Changes to a nanobody against the UPF0301 protein NIDE3217

The target was the UPF0301 protein NIDE3217 from Nitrospirota, or possibly one domain of it. Its site consisted mostly of strands and loops, mixing hydrophobic side chains with glycines and polar groups. Every structure and outcome here was computed, and none was measured.

Target sequence: MSIPLGKGILLVAAPALNDPNFRQTVVLLCEHGPEGALGVIVNRPTAMSISEALPQVPILEGQPHVLYSGGPVQTNQVMMLYRINQTPENSHQVFDGVCLGGDLEIMERILMEQPGKESFRAYLGYSGWGPGQLESEMQTGSWITLPADPSIVFEKEPTRIWSDIFLSLDDTSRHYADMPFDPSSN

Starting nanobody: QVQLVESGGGLVQAGGSLRLSCAASGLTISDYNMGWFRQAPGKEREFVAAILKIGFTFYADSVKGRFTISRDNSKNTQYLQMNSLKPEDTAVYYCAATGNWNVGELSNYDYWGQGTQVTVSS

The predicted pose of the binder on its target:
């Protein structure tokens, strides 16, 4: 399964991809162009809740959101995906109804207007590619591409996302669906 | 011809503040991810801060909460506001530009300024 590279697609790590930063990952591509690419890994949750990371933000208290590891670049900073009907001013739209941001005020508005665990996701770090790098990785078979789906990003069980994608492809990929998920970090 | 020119360095007492500027010519900073690096005597050049062309900012742990990177696209200039300065912040500070989204790696930067000295006395 293959679609052209561009923002708003999923990069699914091929089974042979052994780089510890990306093994068994699903990456939402948030930017793509001649200068390179930026994405976030959507299926590597951490043990830390967002309220523990941001105790000064009262609306987060009691929220079910955990912090995710988005990739190996700048792992000390938080980025957010927002599920929102109207794109906020100065936000970066990734695909229909989904924006990349880091503004706590926008997060608070979203939680007030759309209370629920499917309204945003927070990430430590991101995945970055230089000019031509992702294209070369595609040519070597490192990634399978799929259209982005809000349910994969916000709703599906993170430890099952990678294996469930291979289960849905064809019978020859079924043994990957039974492979134990390895959430190893960088 | 691309030029990045730093200014605003100098001597300051611990606890003080400085604002560094980096004026660019020959490139449009809004098309690049921009960074600040520093090099203390006898040490390797290290990452300080970056601002992505989509607006996100990142900081080394040693400066987080004290330093703020920003830019003014209309002046083609980026800035590093340095507050609560410590003697260990003493270094030559370099402005840099890259098209690469992996902004923490020094080897990814294509354009560099000549540097501006910051000296923090106790």
């Amino acid at each position: 399964m293959s679609i052209p590279l561009g923002k708003g697609i999923l990069l699914v790590a091929a089974p042979a991809l052994n780089d510890p930063n990306f093994r068994q990952t699903v990456v939402l591509l948030c930017e793509h162009g001649p200068e390179g690419a930026l994405g976030v890994i959507v299926n590597r949750p951490t043990a830390m809740s967002i309220s523990e990371a941001l105790p000064q933000v009262p609306i987060l208290e009691g929220q079910p959101h955990v912090l995710y590891s988005g990739g190996p670049v700048q792992t000390n900073q938080v980025m957010m995906l927002y599920r929102i009907n109207q794109t906020p001013e100065n936000s970066h739209q990734v695909f229909d109804g989904v924006c990349l941001g880091g503004d706590l005020e926008i997060m608070e508005r979203i939680l007030m207007e759309q209370p629920g665990k499917e309204s945003f996701r927070a990430y430590l770090g991101y995945s970055g590619w230089g000019p031509g790098q992702l294209e070369s990785e595609m040519q070597t078979g490192s990634w399978i591409t799929l259209p982005a789906d809000p349910s994969i990003v916000f709703e599906k069980e993170p430890t099952r996302i990678w294996s469930d994608i291979f289960l849905s492809l064809d019978d020859t990929s079924r043994h990957y669906a039974d492979m134990p998920f390895d959430p190893s970090s960088n | 011809q691309v030029q990045l020119v730093e200014s605003g360095g100098g001597l300051v007492q611990a606890g003080g503040s400085l604002r560094l500027s980096c004026a660019a010519s020959g490139l449009t900073i809004s098309d690049y991810n921009m960074g600040w690096f520093r090099q203390a005597p006898g040490k390797e050049r290290e990452f300080v801060a970056a601002i992505l062309k989509i607006g996100f900012t990142f900081y080394a742990d040693s400066v987080k909460g004290r330093f703020t990177i920003s830019r003014d696209n209309s002046k083609n200039t980026q800035y590093l506001q340095m507050n609560s300065l410590k003697p260990e912040d003493t270094a030559v500070y370099y402005c840099a530009a890259t098209g690469n989204w992996n902004v923490g790696e020094l080897s990814n930067y294509d354009y560099w300024g000549q540097g501006t000295q910051v000296t923090v006395s106790s």

Residues were numbered sequentially along each chain, not by an antibody scheme. All changes were in the binder, and each step was compared with the parent sequence, meaning the best design up to then.

Step 1. Ile54Tyr and Tyr59Leu, both in CDR2, were expected to hurt and were dropped. Ile54 had rested on target His92, and the Tyr59 backbone had hydrogen-bonded to target Asn76. The variant could not be placed reliably, leaving the cause unclear.

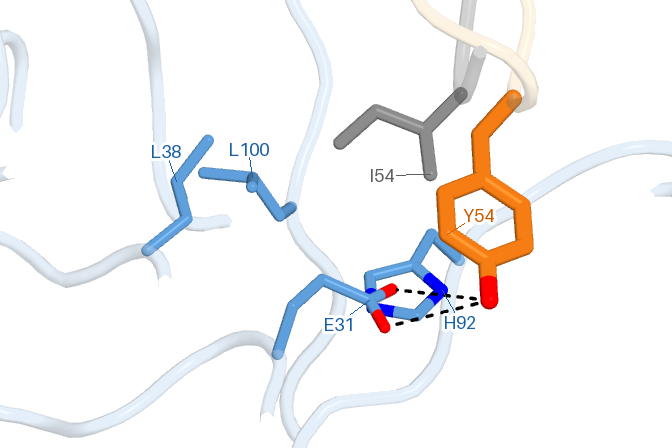
Ile54Tyr near target His92 and Leu100, with the old side chain gray, the new one orange and target residues blue. Each close-up shows one of several predicted models, with close polar atoms joined by dashes; the discussion ignores those that don't recur across predictions.

Step 2. With Gly104Asp in CDR3, the nanobody was predicted to bind far better, and this became the parent sequence. Glycine had only grazed target Gln74. Aspartate packed against target Val73 and Gln74 and hydrogen-bonded to both the backbone and side chain of Gln74. Its short carboxylate apparently suited this loop's donors, outweighing the loss of binder Tyr59's bond to Asn76.

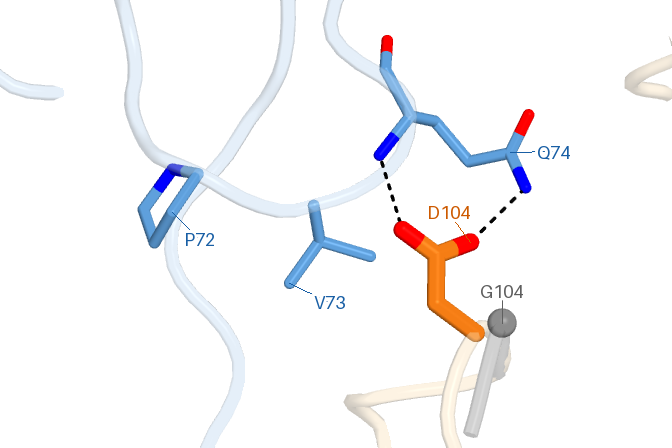
Gly104Asp beside target Pro72, Val73 and Gln74.

Step 3. The CDR3 changes Gly99Gln, Asn102Asp and Asp104Asn together scored far below the parent sequence. Gln99 packed on target Glu35, which glycine had hardly reached, and Asp102 kept the contact with target Val73. Asn104 still bonded to the Gln74 side chain but lost its backbone and Val73, a plausible though unisolated cost.

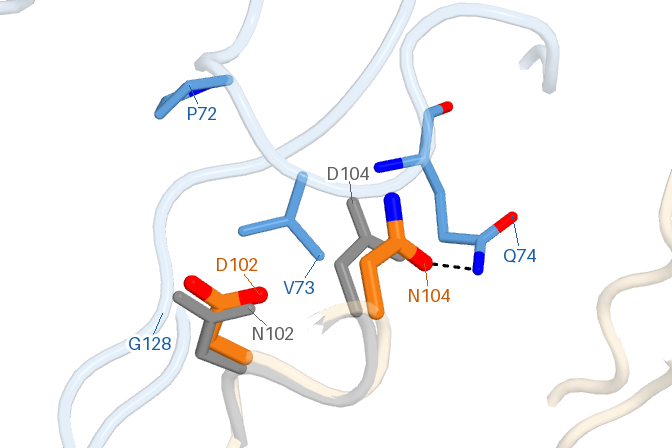
Asp104Asn and Asn102Asp with target Val73, Gln74 and Gly128.

Step 4. Phe58His in CDR2 was predicted to bind worse. Phenylalanine had lain against target Gln74, Gln77, Met79 and Tyr126. The more polar histidine lost Met79 but hydrogen-bonded to Gln74, while binder Tyr59 and Asp61 gained contacts with target Asn76. These mixed shifts did not clearly explain the decline.

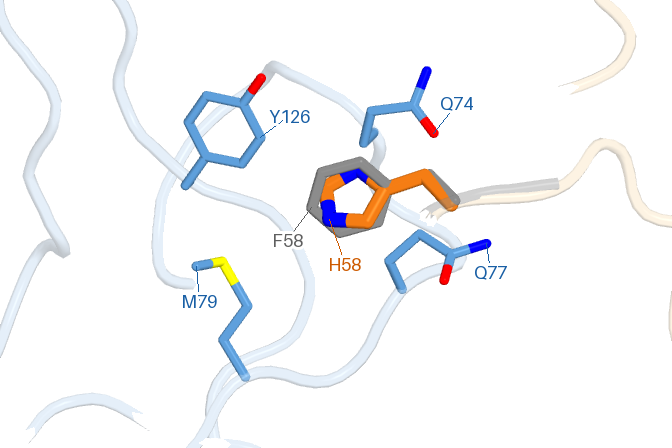
Phe58His among target Gln74, Gln77, Met79 and Tyr126.

Step 5. Val103Trp in CDR3 was expected to hurt badly. Valine had sat against target Gln74, and the variant had no dependable pose. The indole was perhaps too large for that space.

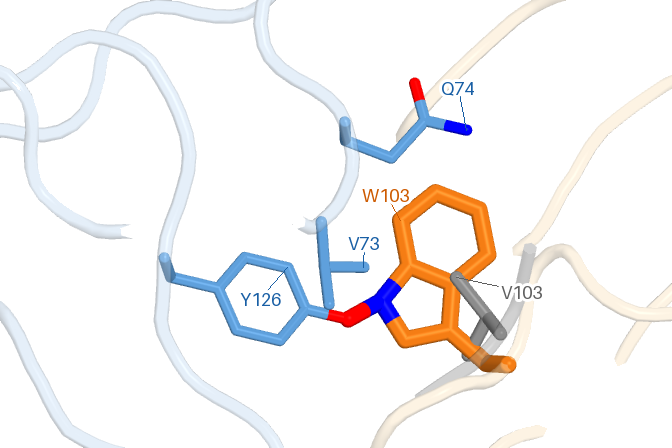
Val103Trp near target Val73, Gln74 and Tyr126.

Step 6. Leu52Thr, Phe56Glu and Phe58Tyr, all in CDR2, scored far below the parent sequence, with no trustworthy complex. Leu52 had skimmed target Leu38 and Tyr126, Phe56 had covered Met79, Leu100 and Gly101, and Phe58 had also touched Met79. A charge on that hydrophobic patch was a likely liability, though it was not tested alone.

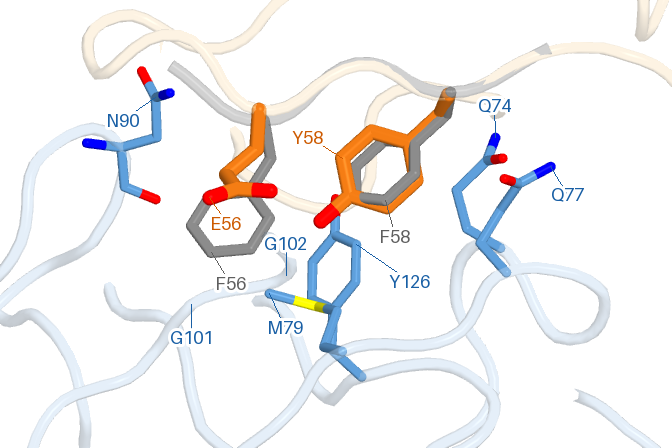
Phe56Glu and Phe58Tyr laid onto the parent pose, near target Gln77, Met79, Gly101 and Tyr126.

Step 7. Predicted binding was far worse with Asn102Met in CDR3. The side chain left target Val73 for Gly128, and binder Asn100, Trp101 and Asp104 lost their packing on Gly130, Gly128 and Val73, respectively. The longer methionine seemed to unsettle its neighbours in the loop.

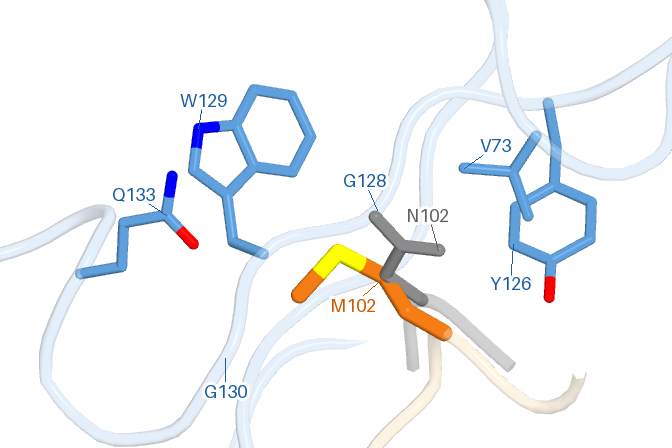
Asn102Met with target Val73, Gly128 and Gly130.

Step 8. Phe56Leu in CDR2 with Gly99Arg in CDR3 scored about level with the parent sequence, which was retained. Leucine covered target Met79, Leu100 and Gly101 as phenylalanine had, suggesting that this patch accepted a nonaromatic hydrophobe. Arginine formed a salt bridge with target Glu35, while binder Asn100 lost its packing on Gly130. Gains and losses may have cancelled.

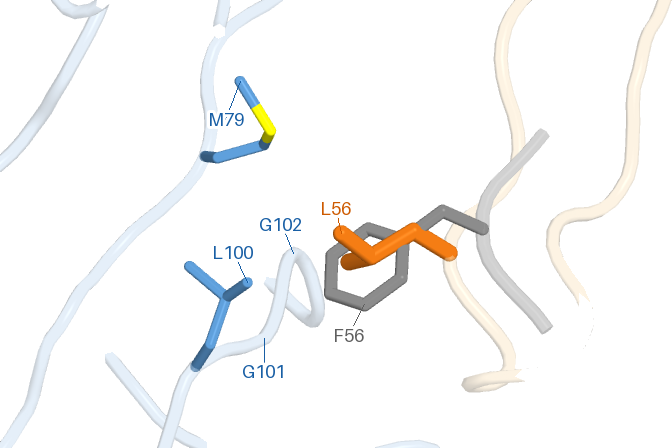
Phe56Leu against target Met79, Leu100 and Gly101.

Step 9. Asn100Trp in CDR3 was predicted to bind far worse. Asparagine had packed on target Gly130 and hydrogen-bonded to its backbone. Tryptophan spread over Gly130 and Pro131 but lacked that bond, which the extra surface apparently could not replace.

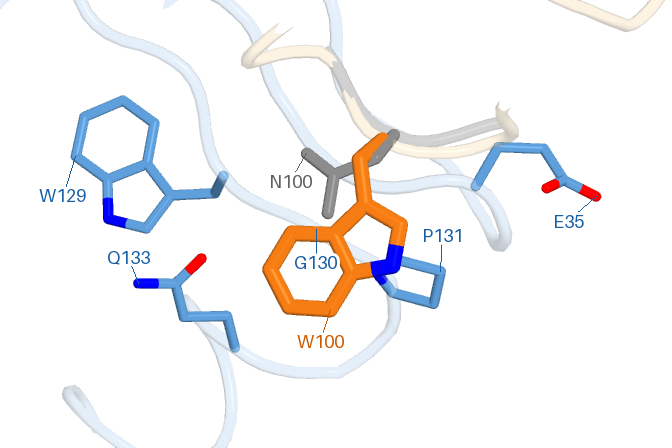
Asn100Trp beside target Trp129, Gly130 and Pro131.

Step 10. Phe58Tyr in CDR2 and Trp101Leu in CDR3 were expected to hurt severely, and the pose became uncertain. Trp101 had packed against target Glu31, Gly36, Ala37, Leu38 and Gly128, with backbone hydrogen bonds involving Tyr126 and Trp129. Leucine probably could not fill that space, but an added hydroxyl at 58, near target Gln74 and Tyr126, could also have contributed.

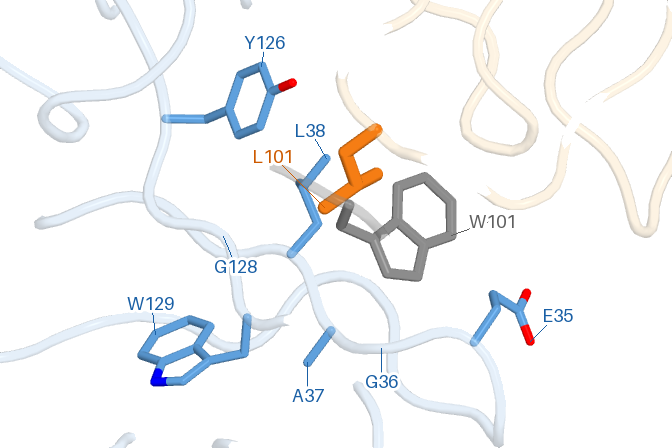
Trp101Leu among target Gly36, Ala37, Leu38, Tyr126 and Gly128.

Step 11. Asn100Ile scored far below the parent sequence. Isoleucine, whose side chain cannot hydrogen-bond, touched target Pro131 instead of Gly130. Binder Trp101 also came away from Gly128, and Asp104 from Val73. As with tryptophan, losing the bond to Gly130 was a likely cause.

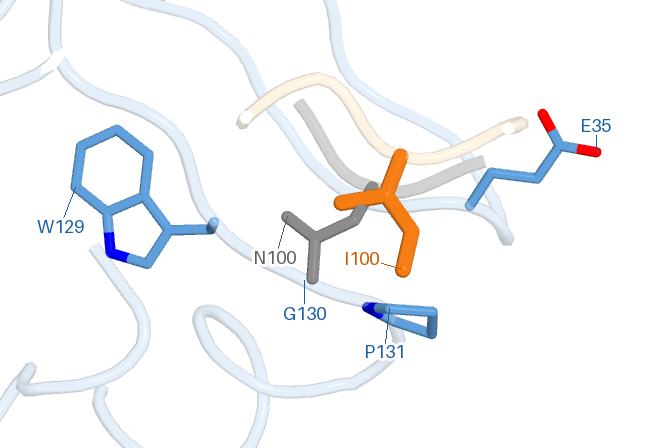
Asn100Ile near target Trp129, Gly130 and Pro131.

Step 12. Phe58Asn, Asn100His and Val103Ile together were predicted to bind better and became the parent sequence. His100 kept the bond to the target Gly130 backbone while extending its packing to Trp129 and Pro131. Ile103 stayed on target Gln74. Asn58 gave up Met79 and Tyr126 but hydrogen-bonded to Gln74, and binder Tyr59 regained its bond to Asn76. Histidine's pairing of a polar group with a ring plausibly helped, but no single change could be credited.

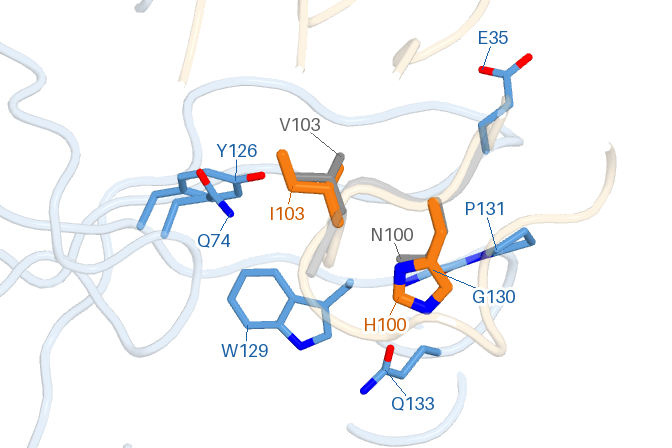
Asn100His and Val103Ile with target Gln74, Trp129, Gly130 and Pro131.

Step 13. Combining Tyr59His, Ile103Val and Asp104Tyr was expected to hurt greatly, and no reliable placement emerged. The Tyr59 backbone had bonded to target Asn76, and Ile103 had leaned on Gln74. Since valine had served at 103 before, suspicion fell more on the other changes, especially a bulky ring replacing the aspartate that held Gln74.

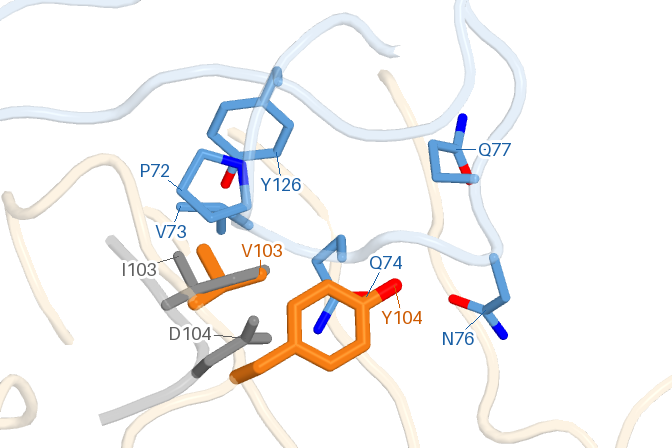
Asp104Tyr and Ile103Val laid onto the parent pose, near target Val73, Gln74 and Asn76.

Step 14. Leu52Trp in CDR2 scored far below the parent sequence and left the binding mode unresolved. Leucine had only brushed target Tyr126, but that light contact may not have meant room for an indole.

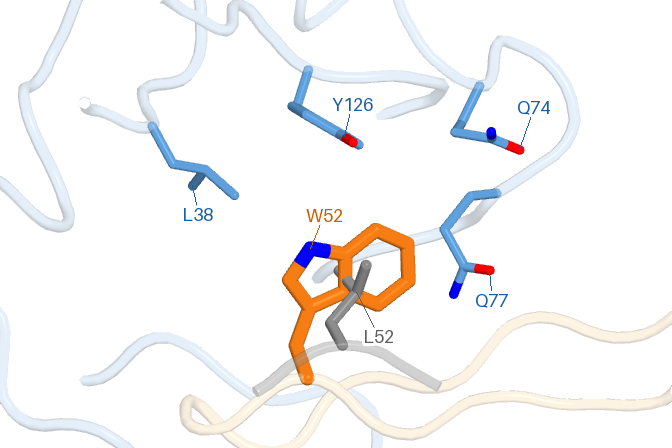
Leu52Trp near target Leu38, Gln74 and Tyr126.

Step 15. Ile54Leu in CDR2 and Ser107Gly in CDR3 were expected to help, and both were carried forward. Leucine packed on target His92 as isoleucine had, and neither residue at 107 touched the target consistently. Elsewhere, binder Thr57 gained a backbone hydrogen bond with target Gln77, and Asn58 packed on Asn76. The benefit may have come indirectly, from a shift in how the loops sat.

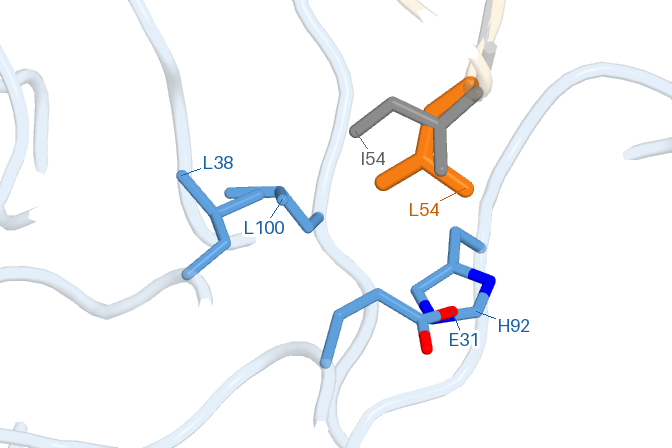
Ile54Leu near target His92, Leu38 and Leu100.

Step 16. With Leu54Val, Tyr59Phe and Asp104Glu, the nanobody was predicted to bind far worse. Val54 still met target His92, but Phe59 lost the backbone bond to Asn76. Glu104 kept the Gln74 side chain while losing its backbone and Val73, as Asn104 had. Binder Asn58 switched a hydrogen bond from Asn76 to Gln77, Thr57 lost its bond to Gln77, and framework Phe47 left Gln74. Glutamate was possibly too long, though the changes were not separated.

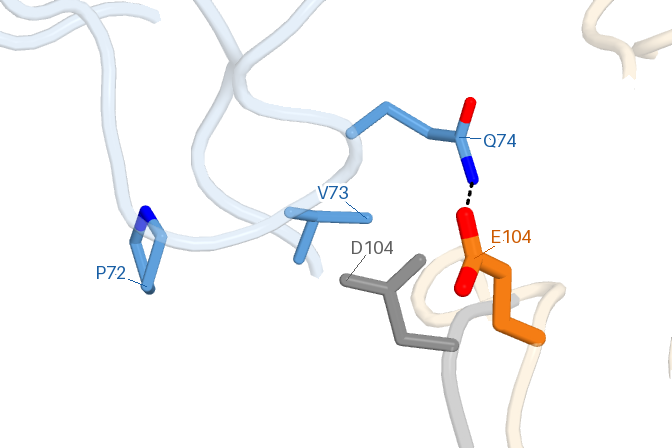
Asp104Glu beside target Pro72, Val73 and Gln74.

Step 17. Gly99Ser, Trp101Phe and Ile103Phe, all in CDR3, scored far below the parent sequence and gave no credible pose. Gly99 had scarcely met target Glu35. Phenylalanine may have underfilled Trp101's place by target Ala37 and Tyr126, crowded Ile103's place by Gln74, or both.

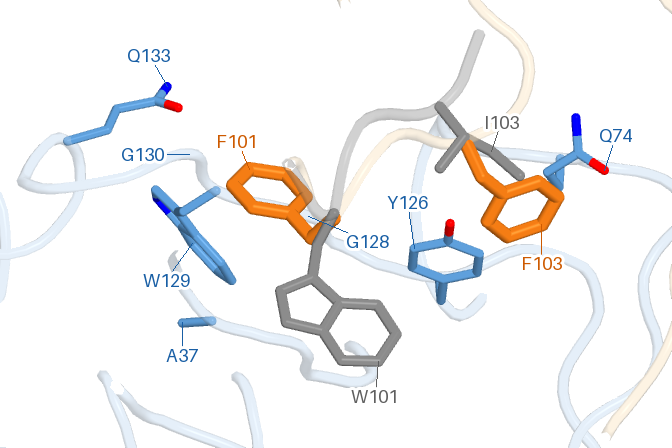
Trp101Phe and Ile103Phe laid onto the parent pose, near target Ala37, Gln74, Tyr126 and Gly128.

The best design came from step 15 and carried Ile54Leu, Phe58Asn, Asn100His, Val103Ile, Gly104Asp and Ser107Gly. It was predicted to bind far better than the start, with a confidently modelled interface.

Final nanobody: QVQLVESGGGLVQAGGSLRLSCAASGLTISDYNMGWFRQAPGKEREFVAAILKLGFTNYADSVKGRFTISRDNSKNTQYLQMNSLKPEDTAVYYCAATGHWNIDELGNYDYWGQGTQVTVSS

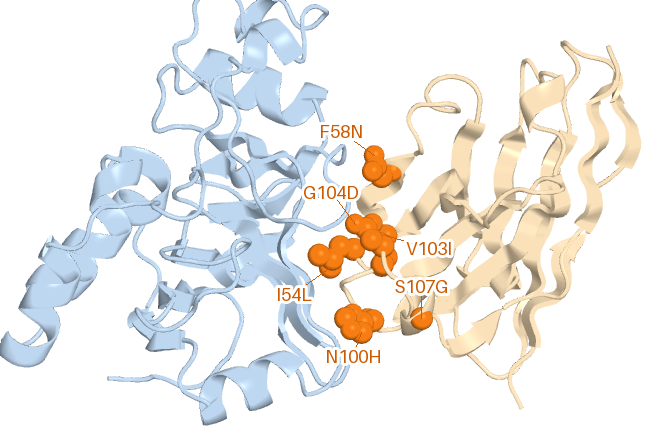
The final complex, with the target pale blue, the binder pale orange and side chains differing from the start as orange spheres.

The predictions favored an interface centred on CDR3. The clearest preference was aspartate at binder position 104, bonding to the backbone and side chain of target Gln74. Position 100 favored histidine or asparagine, able to bond to the target Gly130 backbone. Trp101 lay between target Gly36 to Leu38 and Tyr126, beside a compact Asn102 on target Val73 and isoleucine or valine at 103 on target Gln74.

In CDR2, the predictions favored leucine at 52 and 54, by target Tyr126 and His92, and phenylalanine or perhaps leucine at 56, over target Met79 and Leu100. Binder Thr57, Asn58, Tyr59 and framework Asp61 supplied hydrogen bonds along the polar target loop from Gln74 to Gln77.

The changes to avoid, judged singly, were tryptophan at 52, 100 or 103, histidine at 58, isoleucine at 100 and methionine at 102. A charge at 56, a smaller residue at 101 and any replacement of Asp104 were also disfavored, though only in combination with other changes.